The target is the flagellar secretion chaperone FliS.

Target sequence: MQNANAYQESKRQALETLTKGEVVVRLFEEASKQVKMGIFLTERGNSVKAYNAIAKAQQVISSLHRSLDMQYPISMELDAMYGFLFEQLGQANAHRDVELMKELWILINDLKDSFKEADKLVNSSKPTGR

Starting minibinder, the first reference: MELGVGEQAAKLKDPKDRVRLYRRKLKEFRKEYPEQMAAIQRSQNPAILKLLLELEGGLSSSDDDD

Modelled complex:
């Protein structure tokens, strides 16, 4: 890794100062924004830009999928969900299936909310006591 | 639903039914396994931090030597 300039280091440290659960949540937010954009563009008949938006959402899902920690029992179920999302986003894009895109968008938001709430509920810094 | 079939995930032809199944599983995970959900995302964060920087770091003019 070359010496990233001070700006890259400052940005990295700012992200590490956030709660440890926020990075995954923000990636799901980006995927959600891209799918929403894809739906909007498909409805307007702009298939090229819609395709690109859905592809970006797939890239985010793929990265989350590849980084998934498989030591936890529920990770197998999440693994299946991420693979399903990737596959079906591609199918919905190829068929311009806006209704399916909306369903996948809802599942992505549920994943985002689930991780956001779990981190908030557990809060690794202060479980008991005060 | 067909009698005598165990799990039919690979046979679910309608992806919307698969979405409903996964959403139900997520609700279960939120109620019964919040600690695993939190642990999973914490273990992922370092590996995906670079991607988040690229997506949200709109600090333009980064030395984006792809």
């Amino acid at each position: 890794m070359q010496n990233a300039n001070a700006y890259q280091e400052s940005k990295r440290q700012a992200l590490e100062t956030l709660t440890k659960g926020e990075v995954v949540v923000r990636l799901f937010e980006e995927a959600s924004k891209q799918v929403k954009m894809g739906i909007f563009l498909t409805e307007r008949g702009n298939s090229v830009k819609a395709y690109n938006a859905i592809a970006k959402a797939q890239q985010v899902i793929s990265s989350l999928h590849r980084s998934l920690d498989m030591q936890y029992p529920i990770s197998m179920e999440l693994d299946a969900m991420y693979g399903f999302l990737f596959e079906q986003l591609g199918q919905a894009n190829a068929h311009r299936d806006v209704e399916l895109m909306k369903e996948l968008w809802i599942l992505i938001n549920d994943l985002k909310d689930s991780f956001k709430e779990a981190d908030k509920l557990v809060n690794s810094s202060k479980p008991t006591g005060r | 639903m067909e009698l005598g079939v165990g799990e039919q995930a690979a046979k679910l032809k309608d992806p919307k039914d698969r979405v409903r199944l996964y959403r139900r599983k997520l609700k279960e995970f939120r109620k019964e396994y919040p600690e695993q959900m939190a642990a999973i995302q914490r273990s992922q964060n370092p590996a995906i931090l670079k991607l988040l920087l690229e997506l949200e770091g709109g600090l333009s003019s980064s030395d984006d030597d792809d």

All structures, and all gains, losses and neutral effects, are computational estimates rather than measurements.

## Mutant 1

Problem: What follows from the binder mutations Val19 to Tyr and Leu49 to Tyr?

Solution: Predicted binding is essentially unchanged, so the reference stays. In helix 2, Tyr19 keeps target Phe84 and Glu103 and reaches Leu107. Both tyrosines hydrogen-bond to the target backbone, without evident benefit.

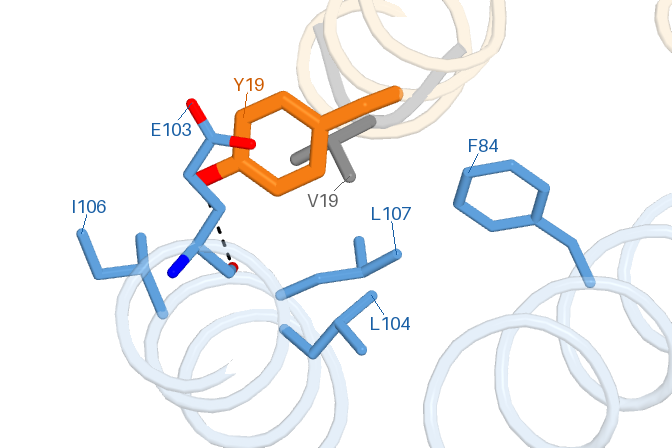
Val19 to Tyr near target Phe84, Glu103 and Leu107, with the old side chain gray, the new orange and the target blue. The close-ups each come from a single predicted structure, whose polar contacts are dashed; a bond that most other predictions lack is treated as absent in the text.

## Mutant 2

Problem: How do Gln36 to Asn and Leu59 to Ile fare?

Solution: The pair is predicted to be neutral. In helix 3, the shorter Asn36 trades target Pro73 for Tyr72 and loses a hydrogen bond to the Ile74 backbone. Binder loop position 59 makes no lasting contact either way.

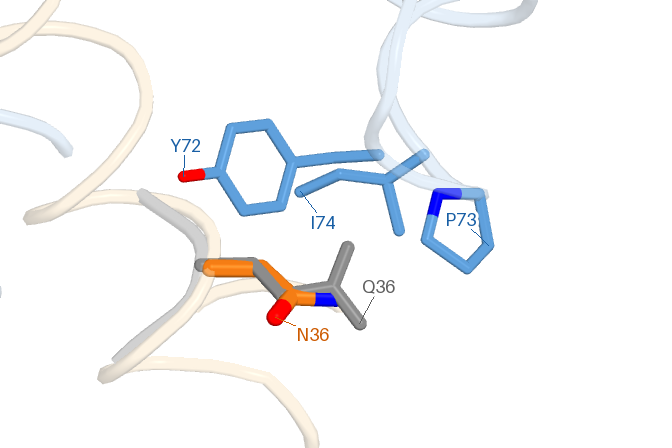
Gln36 to Asn beside target Tyr72, Pro73 and Ile74.

## Mutant 3

Problem: What do Glu35 to Asp and Leu53 to Tyr do?

Solution: Expected affinity stays similar. Binder position 35 is peripheral, and Tyr53 in helix 4 covers target Arg12 and Leu15 just as leucine does.

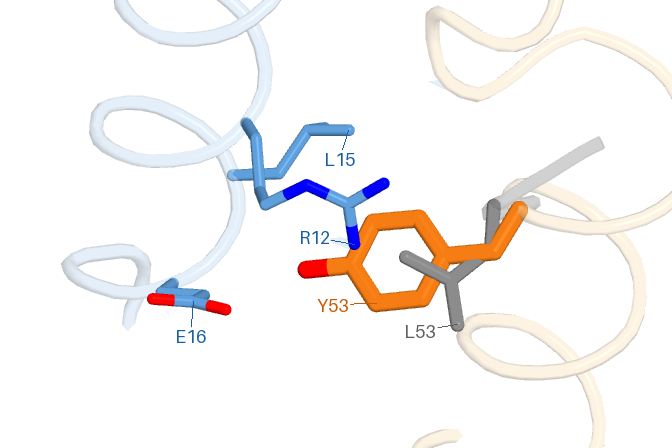
Leu53 to Tyr near target Arg12 and Leu15, with the old binder overlaid on the new pose.

## Mutant 4

Problem: What about Met37 to Leu with Leu52 to Phe?

Solution: Modelled stability holds level. Binder Leu37 retains target Ile74, Ser114, Phe115 and Ala118, while Phe52 keeps target Leu15, Arg26 and Leu27 but loses Val23. Both sites seem to accept another hydrophobic shape.

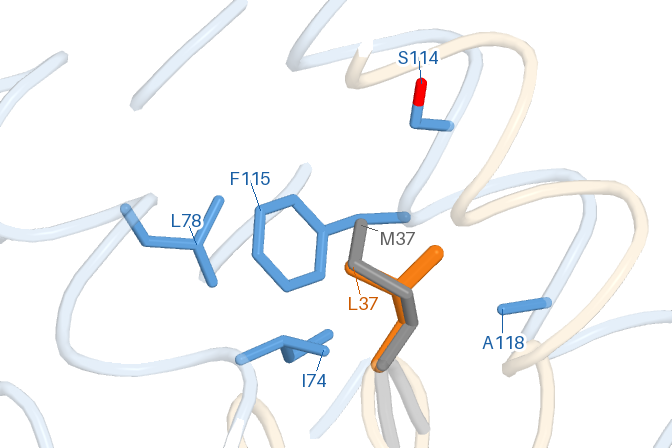
Met37 to Leu among target Ile74, Phe115 and Ala118.

## Mutant 5

Problem: How do Val19 to Ala and Glu56 to Arg affect the complex?

Solution: Predicted binding barely moves. The small Ala19 still touches target Phe84. Arg56 replaces a salt bridge to target Arg26 with like-charge proximity, perhaps offset by a new bridge from binder Arg20 to target Glu103.

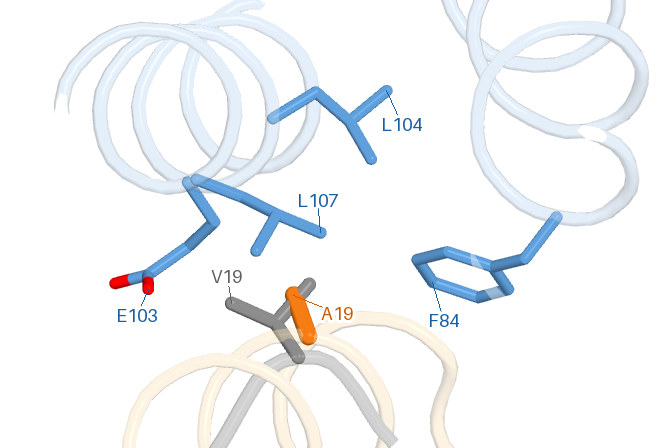
Val19 to Ala near target Phe84 and Glu103.

## Mutant 6

Problem: What results from Arg23 to Glu, Ala47 to Ser and Ile48 to Glu?

Solution: A comparable binder is expected. Glu23 forfeits the salt bridge to target Asp110, and Ser47 makes no stable contact. Glu48 leaves target Val23 and Val24 but hydrogen-bonds to Ser67, which may partly compensate.

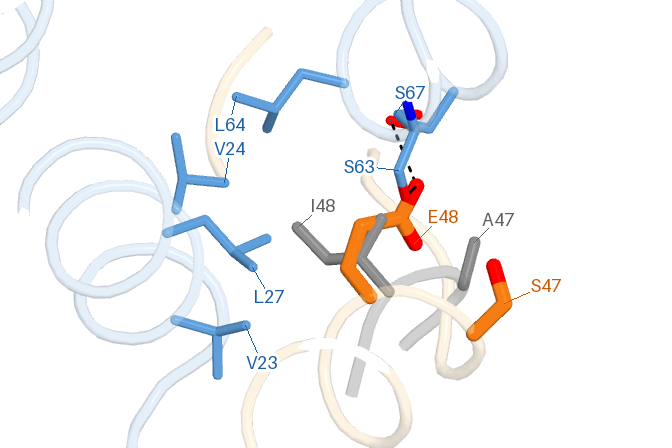
Ile48 to Glu and Ala47 to Ser near target Leu27 and Ser67.

## Mutant 7

Problem: How do Ala38 to Val, Arg42 to Gln and Leu51 to Trp fare?

Solution: The computed effect is neutral. Gln42 loses the salt bridge to target Asp119, Val38 adds target Leu121, and Trp51 shifts from target Leu27 to Ser63. New packing may balance the lost charge pair.

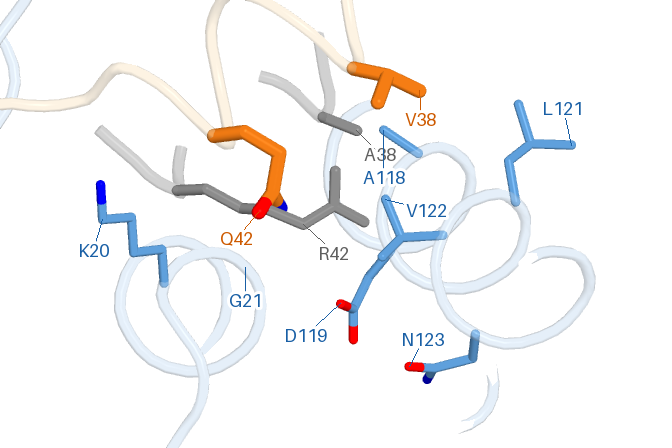
Arg42 to Gln and Ala38 to Val near target Asp119 and Val122.

## Mutant 8

Problem: What happens with Leu26 to Asn and Leu51 to Phe?

Solution: Predicted affinity is about the same. In helix 2, Asn26 loses target Met81 but hydrogen-bonds to Ser114 and the Asp110 backbone, plausibly satisfying its polar group. The larger Phe51 adds target Val60 and Ser63.

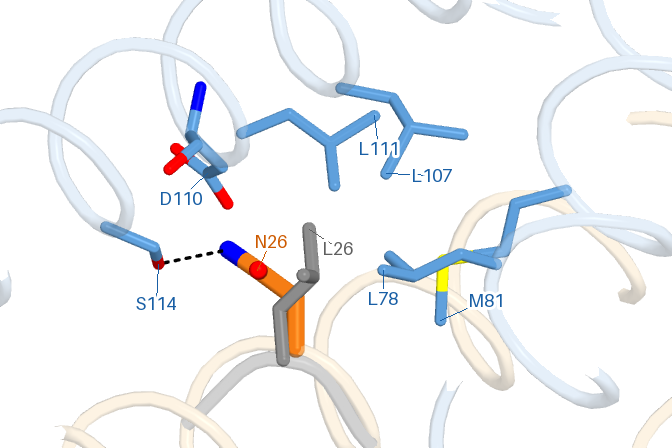
Leu26 to Asn among target Met81, Asp110 and Ser114.

## Mutant 9

Problem: What do Ala38 to His, Gln41 to Phe and Gln44 to Leu do?

Solution: Together they are predicted to destabilize the complex. His38 hydrogen-bonds to target Asp119, and Phe41 reaches target Phe28, Leu64 and Tyr82. However, both glutamines' hydrogen bonds vanish, including those to the backbone of target Phe115 and Leu64. Hydrophobic bulk may not repay that loss.

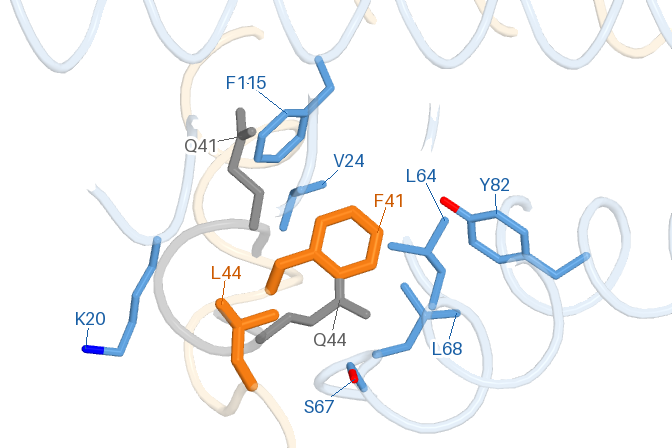
Gln41 to Phe and Gln44 to Leu near target Val24, Leu64 and Phe115.

## Mutant 10

Problem: What about Gln36 to Arg with Ile48 to Pro?

Solution: Predicted binding is weaker. Arg36 lacks the hydrogen bond to target Ile74, and Pro48 abandons the target's hydrophobic Val23, Val24 and Leu27 for Ser67. Proline may also disturb helix 4.

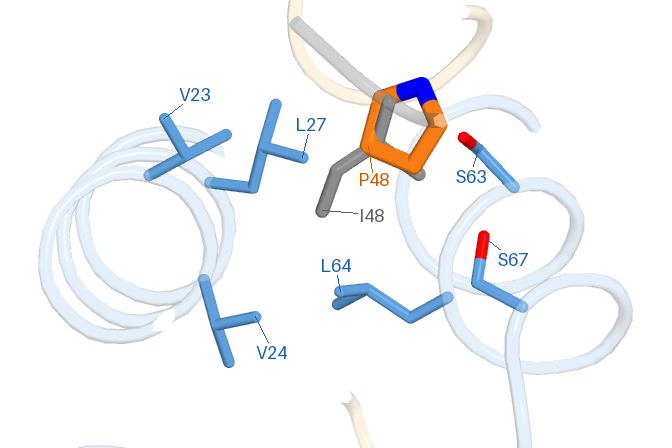
Ile48 to Pro near target Val23, Leu27 and Ser67.

## Mutant 11

Problem: How do Leu53 to Val, Leu55 to Ile and Ser62 to Leu fare?

Solution: Expected binding is unaltered. The shorter Val53 keeps target Leu15 but loses Arg12, Ile55 stays against target Glu30, and the binder's loop residue Leu62 finds no lasting partner.

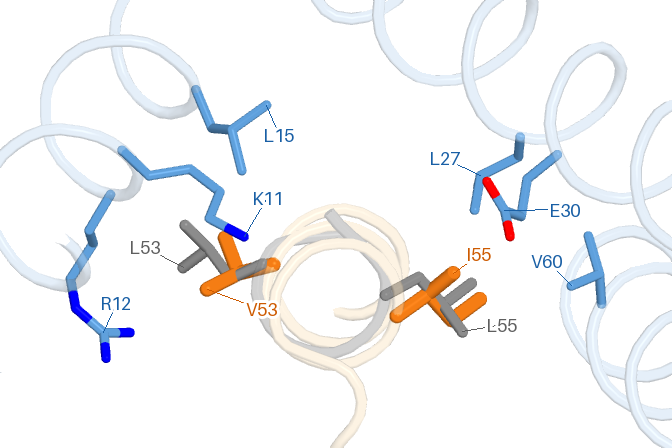
Leu55 to Ile and Leu53 to Val near target Leu15 and Glu30.

## Mutant 12

Problem: What results from Arg30 to Ala and Ile48 to Leu?

Solution: The pair is predicted to stabilize the complex, and this mutant becomes the reference. In helix 4, Leu48 keeps target Leu27 and exchanges Val23 and Val24 for Ser63, Leu64 and Ser67. Ala30 gives up a salt bridge to target Glu117. Leucine may fit better between these target helices, though neither mutation is tested alone.

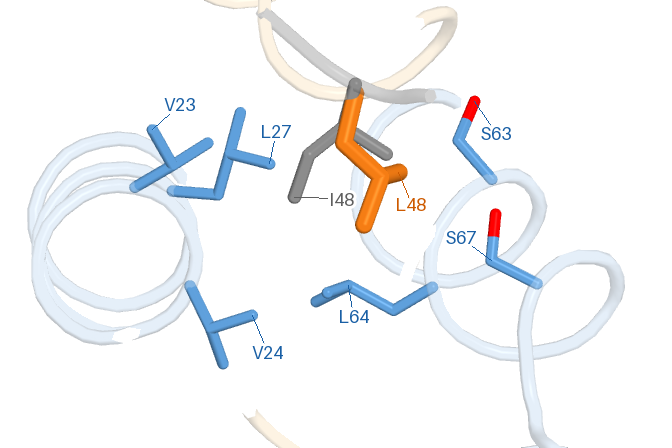
Ile48 to Leu among target Leu27, Ser63, Leu64 and Ser67.

## Mutant 13

Problem: What do Phe29 to Ser and Ile40 to Leu do to this reference?

Solution: Modelled binding is much the same, so neither is kept. Ser29 loses packing against target Leu78 and Met81 but hydrogen-bonds to Glu77. Leu40 shifts toward target Leu68 and Asp69. These exchanges may cancel.

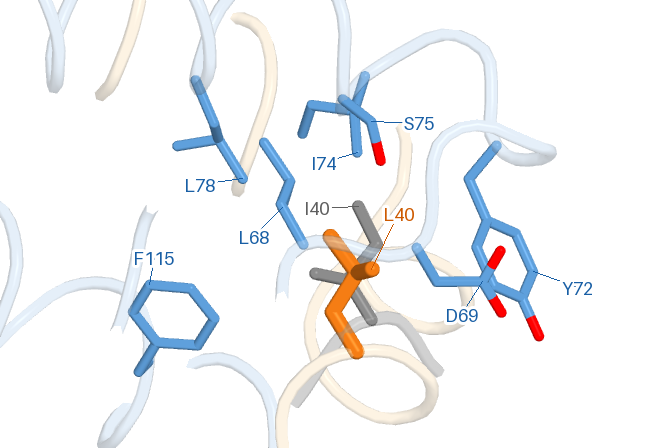
Ile40 to Leu near target Leu68, Asp69 and Tyr72.

## Mutant 14

Problem: What about Arg18 to Gln, Lys25 to Arg and Leu55 to Ile?

Solution: Predicted binding is stronger, and all three join the reference. Gln18 still touches target Phe84, Ile55 still touches target Glu30, and binder Arg25 stays off the interface, so their contacts offer no explanation. Elsewhere, binder Gln41 regains its hydrogen bond to target Phe115, but that also happens in the neutral mutant 13.

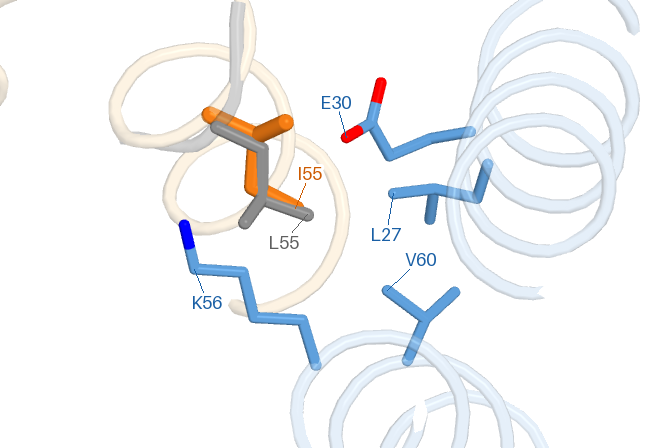
Leu55 to Ile near target Leu27, Glu30 and Val60.

## Mutant 15

Problem: How do Gly6 to Lys, Gln41 to His and Leu53 to Gln fare?

Solution: This is expected to be a weaker binder. Lys6 meets target Ala80, and His41 hydrogen-bonds to target Gly21 instead of Phe115. Polar Gln53 loses most packing against target Arg12, Leu15 and Glu16, and binder Arg42 loses its bridge to target Asp119. Either loss could contribute.

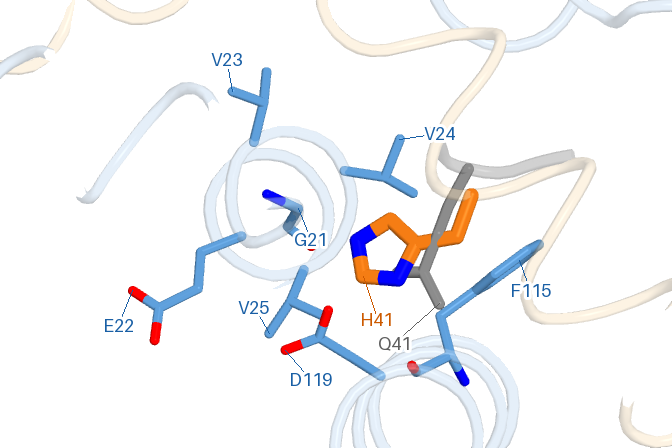
Gln41 to His near target Gly21, Phe115 and Asp119.

## Mutant 16

Problem: What happens with Arg23 to His and Ala38 to Tyr?

Solution: They are predicted to diminish binding. His23 reduces the salt bridge with target Asp110 to a hydrogen bond, and Tyr38 adds contact with target Asp119. Since mutant 6 tolerates losing that bridge, bulk at binder position 38 may be the greater cost.

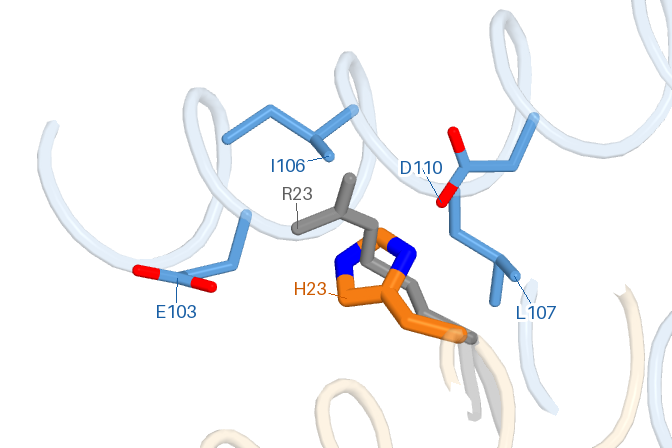
Arg23 to His near target Ile106, Leu107 and Asp110.

## Mutant 17

Problem: What follows from Pro15 to Leu and Leu59 to Asp?

Solution: A less stable complex is predicted. Leu15 keeps target Gln88 and Leu100 and adds Phe84, while binder Asp59 has no steady partner. These contacts leave the decline unexplained, although binder Val5 does lose its hold on target Glu77.

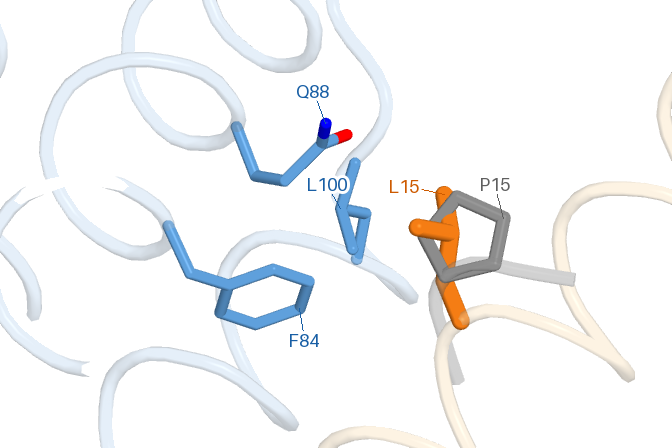
Pro15 to Leu beside target Phe84, Gln88 and Leu100.

## Mutant 18

Problem: What do Gln36 to Glu and Ala38 to Trp do?

Solution: Predicted binding weakens, and the reference stays. Trp38 hydrogen-bonds to target Asp119, but binder Glu36 and Gln41 lose their bonds to the backbone of target Ile74 and Phe115, respectively. The large ring may displace helix 3.

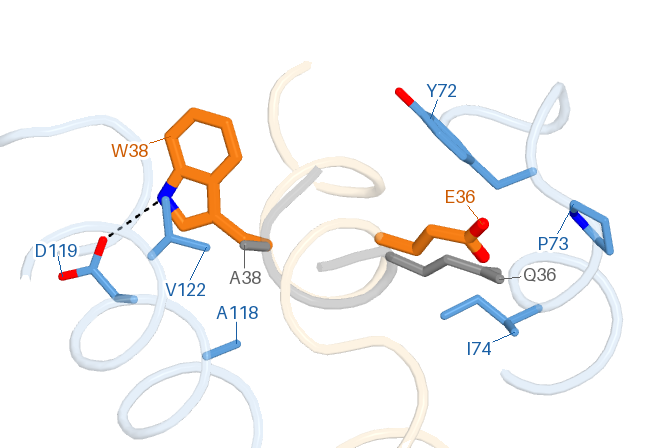
Ala38 to Trp and Gln36 to Glu near target Ile74, Asp119 and Val122.

## What the predictions favor

The best design is mutant 14: MELGVGEQAAKLKDPKDQVRLYRRRLKEFAKEYPEQMAAIQRSQNPALLKLLLEIEGGLSSSDDDD

It carries Arg18 to Gln, Lys25 to Arg, Arg30 to Ala, Ile48 to Leu and Leu55 to Ile. Its interface is confidently modelled, and it is expected to be a far stronger binder than the start.

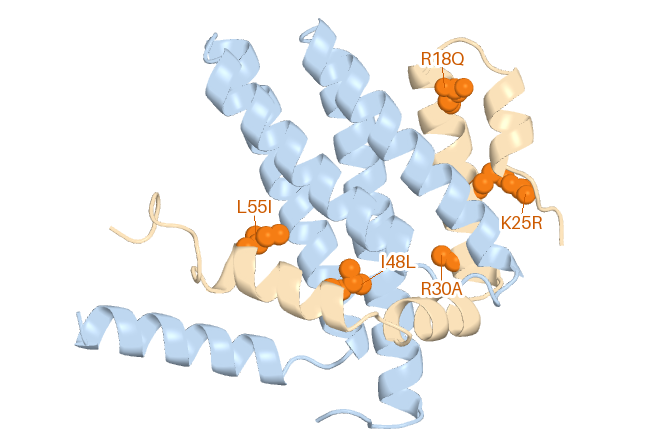
The final complex, with the target pale blue, the binder pale orange and mutated side chains as orange spheres.

The predictions favor hydrophobic side chains along three binder helices. Tyr22 and Leu26 cover target Met81, Met37 and Ile40 flank target Ile74, and Leu48 and Leu52 meet target Leu27. Similar hydrophobic residues are often tolerated, as are some polar ones that find hydrogen bonds.

They also favor glutamine at binder positions 36 and 41, bonded to the target backbone, and a small residue at 38. Binder Arg23 and Arg42 pair with target Asp110 and Asp119, though neither bridge appears essential.

Best avoided in the binder are aromatic rings at 38 or 41, charges at 36, proline at 48, glutamine at 53, and Leu15 with Asp59. Each appears only alongside other mutations, so its individual cost remains an inference.